# Shaping a minibinder's interface with a beta flower protein

The target was a 4-fold beta flower domain-containing protein from Truepera radiovictrix. Its site consisted of short strands and neighbouring loops, which offered hydrophobic side chains alongside exposed backbone groups.

Target sequence: MRRMLYDRAGAPQLYLTGAGVLYTLSNEPVGFVHGELVASPRGEPLGWFDGAFLWDVRGELLGFVKGASAPAGFALPTPQPLRVRPQPTPASLHPLLLSLPKPPLRWCWSEQGLADLFVRSA

Starting minibinder, 64 residues: MSEAERLIAQLRAALEIRGLFLRALRESDDSSSRRTLRRAARHWARTIRQIRRRIRRLEREERR

Here is the predicted structure of the unmutated complex.
């Protein structure tokens, strides 16, 4: 069963499969989840996933699964219908495996967009 | 945690991640997705070899 991940605008951007691979809506593999770690296909740590929410490396919110419950005072947008987007293929230069400590989580939206998390940093 | 224990944990994680991409390959029909998944699996195979070499070096050093 795959799960859609929605961004701060409520737009679907990614989906996660039972194998643990993250895909763009055009079915491009852009990352994976191992434990709670979210990483690029080559293992660059990109964030954390707790089953309902996806967080960046600073502990700020990137996205959510439909039906997730946020704390009081934090409003999630309504999930929007699926739309197709082209997305570039990411490239990773940092094969950091299991060494990044989980940051304190902050209930604020990341400045980075969910769709942009997996785009090659220039 | 000792250096050896850290490397063994890294090896287990790398093996699980390679397995994750191999499972994804079995489920994928799209040629572009498969190309990316194969590239990822090869990367993790290389990473596994590097970790194993490091473990062997450490074991040699500890036998002195």

The binder's first helix lay against the target's Ala19 to Val21, Phe32 and His34. Its second helix met the target loops running from Asn27 to Pro29 and from Pro41 to Gly43.

All structures and outcomes described here came from computed predictions of the interface, not from measurements of binding. Each variant was made from, and compared with, the best design up to that point, called the template.

## Contacts with the target's backbone

The mutation H43Y had a neutral predicted effect and was not kept. The binder's His43, on the second helix, had rested against the target's Arg42 and hydrogen-bonded to its backbone. Tyrosine lost that bond but retained the packing and also reached the target's Pro95, so the loss and the gain may have cancelled.

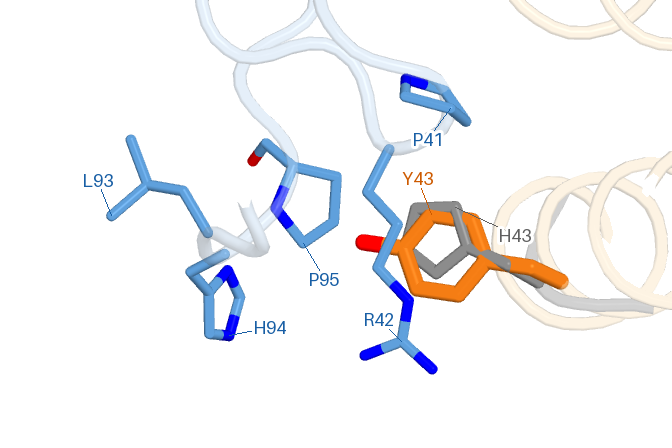
H43Y, with the old side chain in gray, the new one in orange and target residues, including Arg42 and Pro95, in blue. Throughout, dashed lines are the polar contacts of just the one model drawn; the discussion ignores those that don't recur across predictions.

A variant combining L20Q and R23T was expected to be a stronger binder, and it became the template. On the first helix, Leu20 had lain against the target's Gly20 and Phe32, whereas Gln20 hydrogen-bonded to the target backbone at Ala19 and Val33. Thr23 touched the target's Ala19, as the arginine had. A glutamine amide can both donate and accept hydrogen bonds, which suits exposed backbone and may explain the gain, although neither mutation was tested alone.

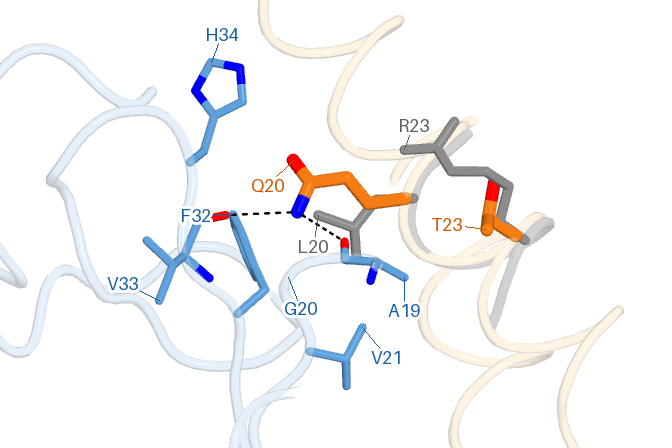
L20Q and R23T beside the target's Ala19, Gly20, Phe32 and Val33.

## Packing across the strands and loops

For Q10N with A24G, the predicted effect was negative. Both first-helix positions made only glancing contacts: residue 10 shifted from the target's Leu97 to Leu98, while residue 24 stayed near the target's Ala19 and Tyr23 but no longer brushed Val21. Glycine and asparagine favor helices less than the residues they replaced, which offers a possible explanation without singling out either mutation.

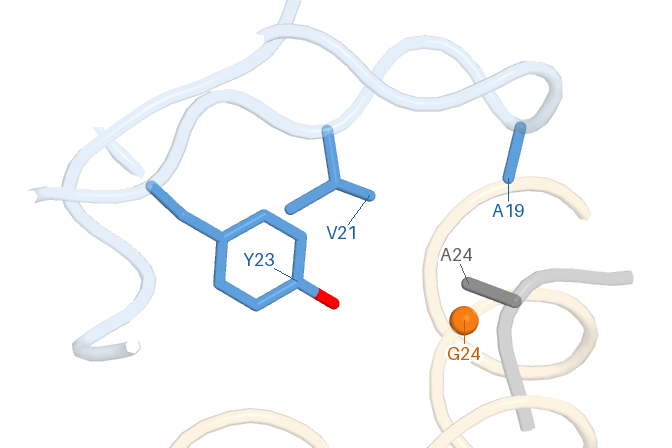
A24G near the target's Ala19, Val21 and Tyr23.

Pairing A13V with L37Q gave a variant expected to be a much weaker binder. In the template, Ala13 had grazed the target's His34, and Leu37 on the second helix had rested on the target's Pro29. The variant could not be placed reliably, so its contacts were unknown. Extra bulk at position 13 or a polar group at position 37 could each have disturbed the fit.

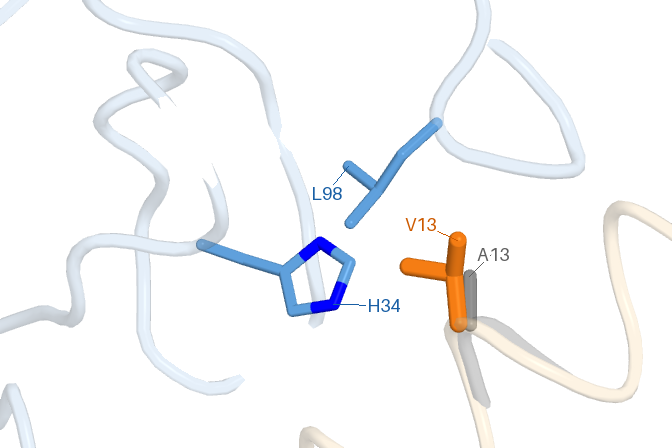
A13V laid onto the template's pose, with the target's His34 and Leu98.

H43Y was tried again, now on the template carrying Gln20 and Thr23, and its predicted effect was neutral. Tyrosine once more stayed against the target's Arg42 without the backbone hydrogen bond. Elsewhere, the binder's Ala24 settled against the target's Val21, but this brought no net benefit and the template was unchanged.

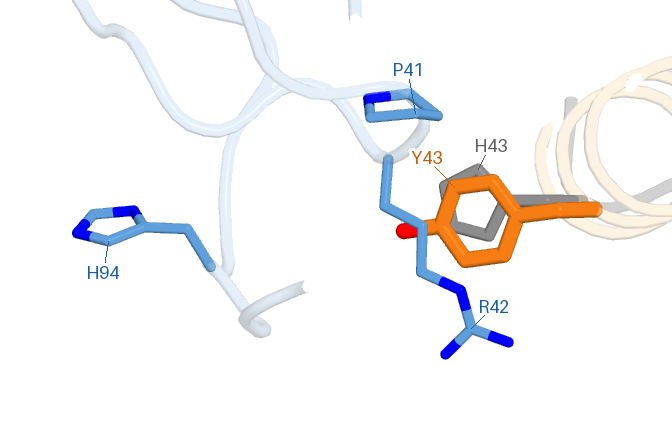
H43Y with the target's Pro41, Arg42 and His94.

The predicted effect of I17L was strongly negative. Ile17, on the first helix, had packed against the target's Phe32, His34 and Leu98, but with leucine no dependable binding arrangement emerged. The two side chains have the same size and similar hydrophobicity, differing in where they branch. The result therefore suggests that this patch was sensitive to shape.

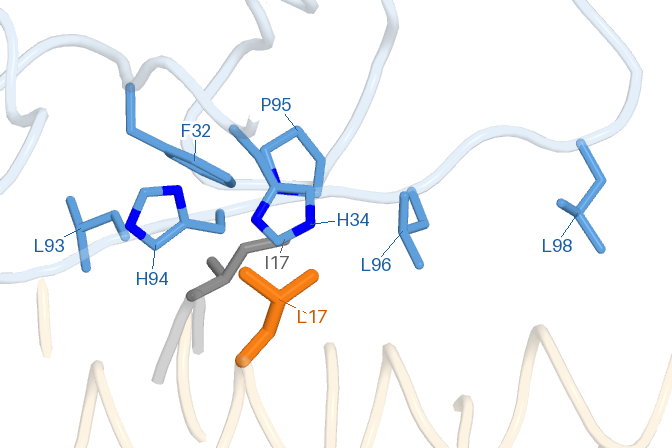
I17L among target residues including Phe32, His34 and Leu98.

## Around the start of the second helix

S33A together with R54M left predicted binding about the same, and the pair was not kept. The binder's Ser33 had hydrogen-bonded to the backbone of the target's Asn27 and touched its Pro29; alanine kept only the proline contact. The binder's Ala24 again met the target's Val21. Position 54, farther along the second helix, had no lasting contact with the target as either arginine or methionine.

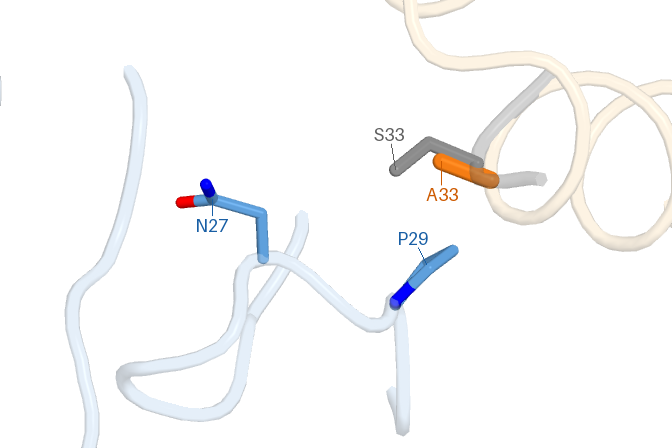
S33A beside the target's Asn27 and Pro29.

On its own, S33A had a positive predicted effect and was carried forward. Ala33 again gave up the bond to the target's Asn27 while staying on Pro29, and the binder's Ala24 gained its contact with the target's Val21. Alanine favors helices, and its methyl group suits a nonpolar proline ring, which may have outweighed the lost bond. The comparison implies that R54M had offset this benefit, though the contacts did not show how.

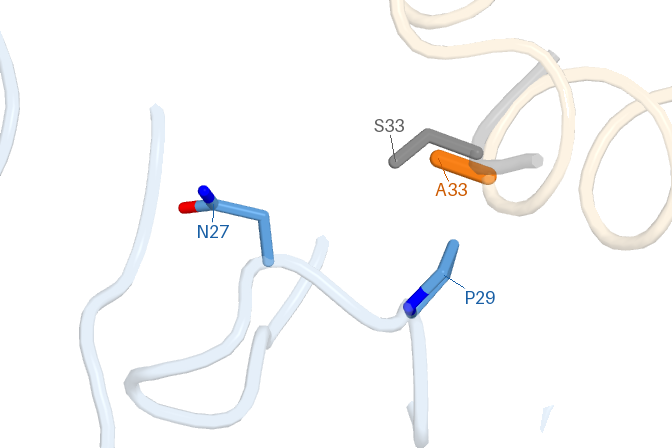
S33A with Asn27 and Pro29 of the target.

With S31G, the design was expected to be neither a stronger nor a weaker binder, so serine stayed. Neither residue made a persistent contact with the target from this position, consistent with a minor role in the interface.

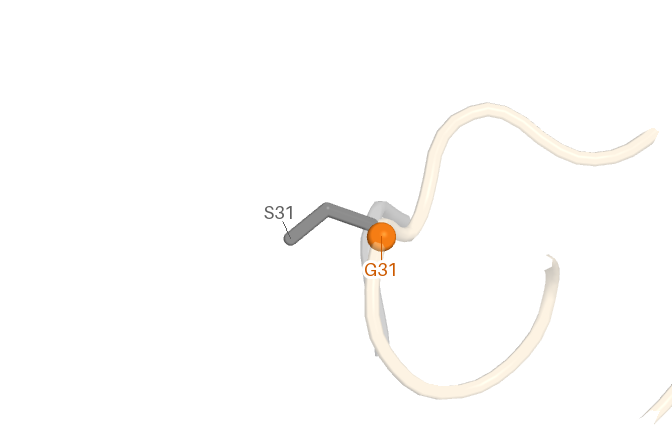
S31G, with no target residue close enough to be drawn.

## The aromatic patch and the proline loops

The combination of E16R and I17L had a strongly negative predicted effect. The binder's Glu16 had hydrogen-bonded to the target's His34, while Ile17 lay against that histidine and the target's Phe32. The variant's position on the target was too uncertain to read contacts from. Since I17L alone had been very damaging on an earlier template, it could account for this result, leaving the effect of Arg16 unresolved.

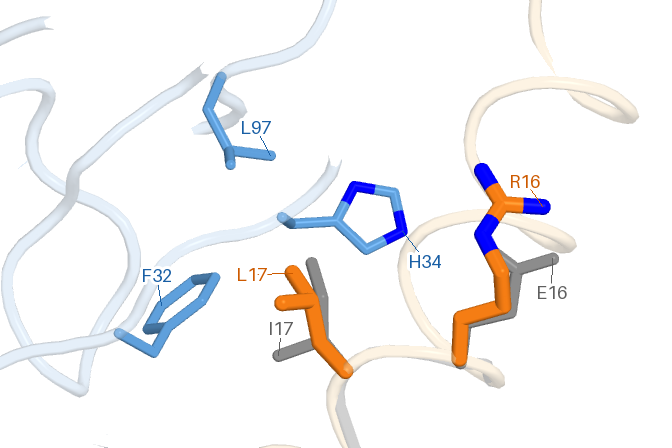
E16R and I17L laid onto the template's pose, with the target's Phe32, His34 and Leu97.

T47V made essentially no difference to predicted binding and was not retained. Thr47, on the second helix, had no consistent partner on the target, and the similarly shaped valine only skimmed the target's Leu96. Replacing a hydroxyl with a methyl group apparently buried too little surface to matter.

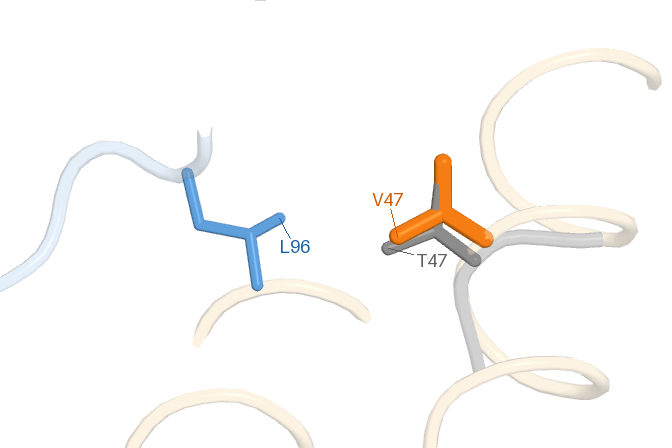
T47V near the target's Leu96.

The L37I variant was expected to be a weaker binder. Both side chains rested on the target's Pro29, so the contacts alone did not explain the decline. Isoleucine branches closer to the backbone and may have fitted the proline, or its own helix, less comfortably. Together with I17L, this showed that even leucine and isoleucine cannot be assumed interchangeable.

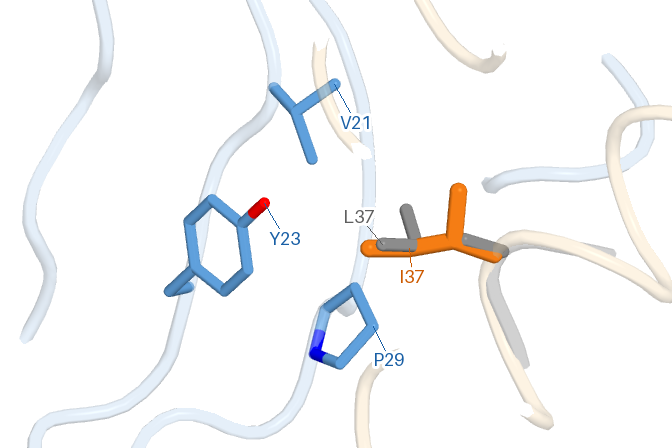
L37I with the target's Val21, Tyr23 and Pro29.

When I17A and F21N were introduced together, the predicted effect was strongly negative. The binder's Ile17 had covered the target's Phe32 and His34, and its Phe21 had spanned the target's Val21, Phe32 and Pro41. No trustworthy complex was obtained for the variant. Shortening one side chain and making the other small and polar probably removed much of the hydrophobic centre of the interface, but their contributions could not be separated.

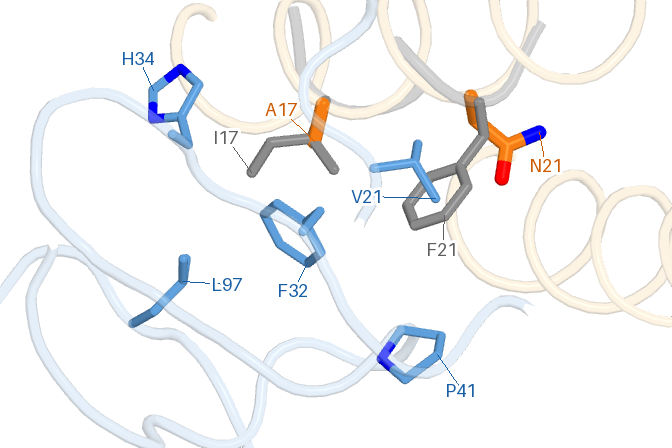
I17A and F21N laid onto the template's pose, with the target's Val21, Phe32, His34 and Pro41.

A40Y produced a design expected to be a stronger binder, which became the template. Ala40, on the second helix, had only just reached the target's Pro41. Tyrosine packed against both Pro29 and Pro41 of the target and hydrogen-bonded to the Pro29 backbone. Aromatic rings pair well with prolines, and the hydroxyl adds a polar anchor. These gains apparently outweighed the loss of the bond from the binder's His43 to the backbone of the target's Arg42.

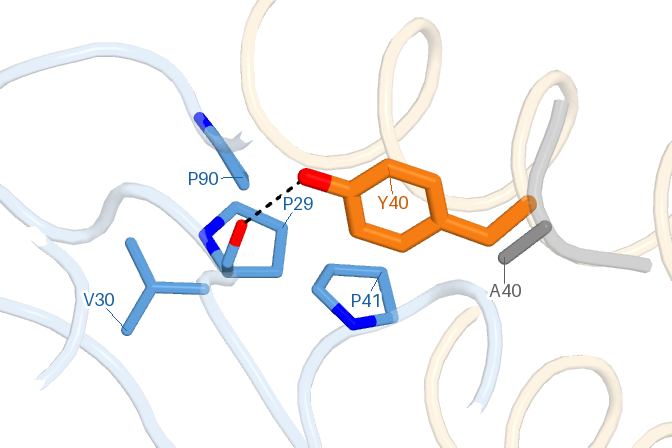
A40Y among the target's Pro29, Val30, Pro41 and Pro90.

For L37F, the predicted effect was strongly negative. The binder's Leu37 had sat against the target's Pro29, whereas the phenylalanine variant found no well-defined placement. A large, rigid ring may have been too much for this space. Every replacement tried here, alone or in a pair, had fared worse, suggesting a close match to leucine's shape.

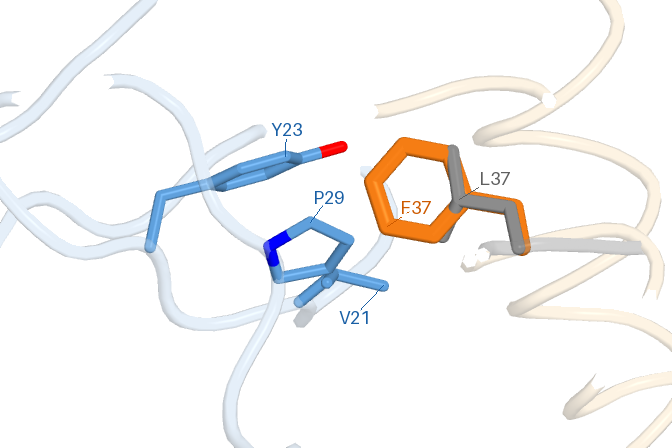
L37F laid onto the template's pose, with the target's Val21, Tyr23 and Pro29.

A variant carrying E16L and I17A was expected to be a weaker binder. Leu16 lay against the target's His34 but could not form the hydrogen bond that glutamate had made. Ala17 still touched the target's Phe32 but no longer reached His34. Either loss could have contributed. The complex remained defined with alanine at position 17, unlike with leucine, hinting that a gap was easier to accommodate than a misplaced branch, although the templates and accompanying mutations differed.

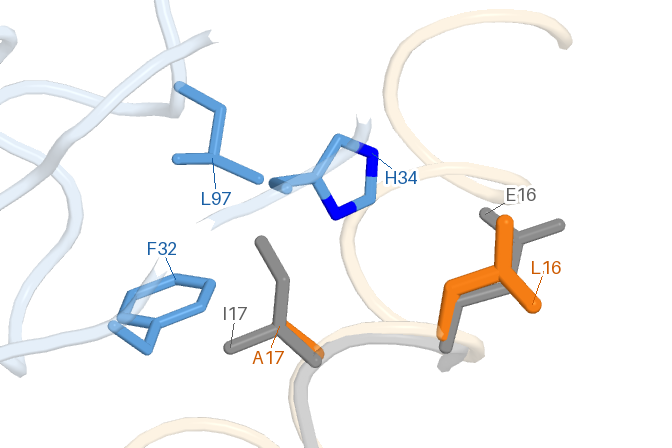
E16L and I17A beside the target's Phe32, His34 and Leu97.

## The margins of the site

A24M had a negative predicted effect. Ala24, on the first helix, had packed against the target's Val21, and methionine extended this to the target's Thr17, Ala19 and Tyr23. The binder's Gln20 also gained a hydrogen bond to the backbone of the target's Gly20. These additions did not explain the decline; crowding is one possibility, since touching more of a target need not mean fitting it better.

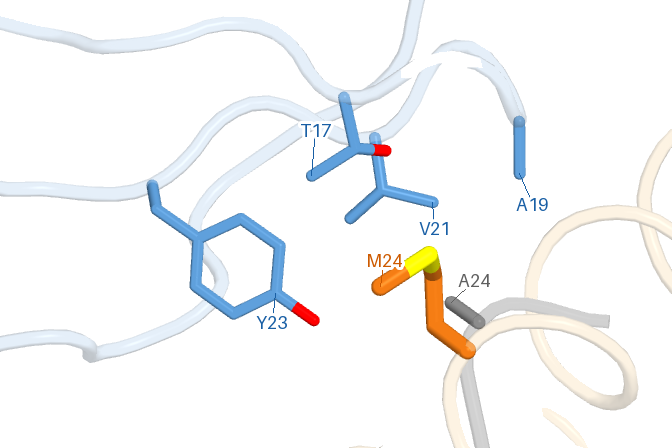
A24M with the target's Thr17, Ala19, Val21 and Tyr23.

At the same position, A24L was expected to give a much weaker binder. Alanine had fitted against the target's Val21, but the leucine variant could not be positioned with any certainty. This would fit a shallow space in which flexible methionine could bend aside while branched leucine could not.

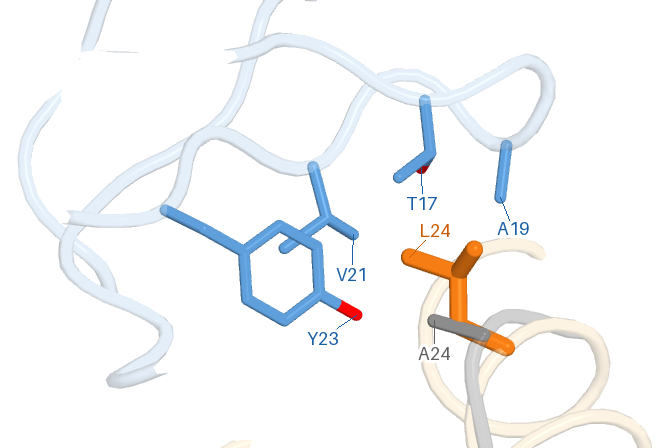
A24L laid onto the template's pose, with the target's Thr17, Ala19, Val21 and Tyr23.

The predicted effect of H43Q was neutral, and histidine remained. In this template, His43 had packed against and hydrogen-bonded to the target's Arg42, while glutamine held no regular contact with the target. As with the tyrosine variants, the result suggested that the interactions at position 43 contributed little.

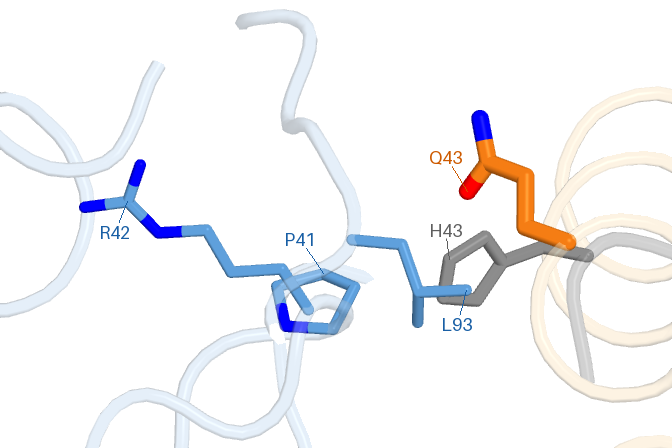
H43Q near the target's Pro41, Arg42 and Leu93.

## The interface as a whole

The best design carried L20Q, R23T, S33A and A40Y. It was expected to be a much stronger binder than the starting design, and its interface was predicted with confidence.

Final sequence: MSEAERLIAQLRAALEIRGQFLTALRESDDSSARRTLRRYARHWARTIRQIRRRIRRLEREERR

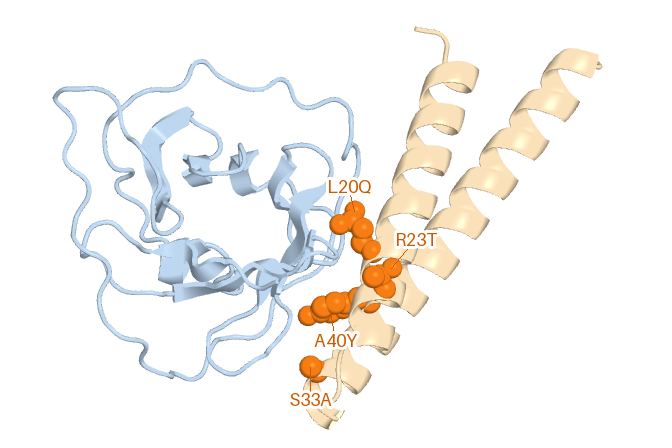
The whole final complex, with the target in pale blue, the binder in pale orange and the side chains that differ from the start as orange spheres.

On the binder's first helix, the predictions favored a closely fitted hydrophobic centre: isoleucine at position 17 against the target's Phe32 and His34, and phenylalanine at 21 across the target's Val21, Phe32 and Pro41. Beside it, glutamine at 20 bonded to exposed target backbone, threonine at 23 met the target's Ala19, and glutamate at 16 bonded to the target's His34. Of these positions, only 17 was tested alone. Position 24 did best with a small alanine against the target's Val21.

On the second helix, the predictions favored surrounding the target's Pro29 with alanine at 33, leucine at 37 and tyrosine at 40, whose side chain bridged to the target's Pro41 and added a backbone hydrogen bond. The binder's Trp44 covered the target's Phe32, Arg42 and Gly43 and bonded to the Pro41 backbone, though it was never varied. Binder positions 31, 43 and 47 tolerated the substitutions tried.

The changes to avoid were leucine at 17, bulky side chains at 24, departures from leucine at 37, and stripping the large hydrophobic groups from 17 and 21 together. Overall, the modelled target favored nonpolar side chains of closely matching shape, bordered by polar groups that could reach its backbone.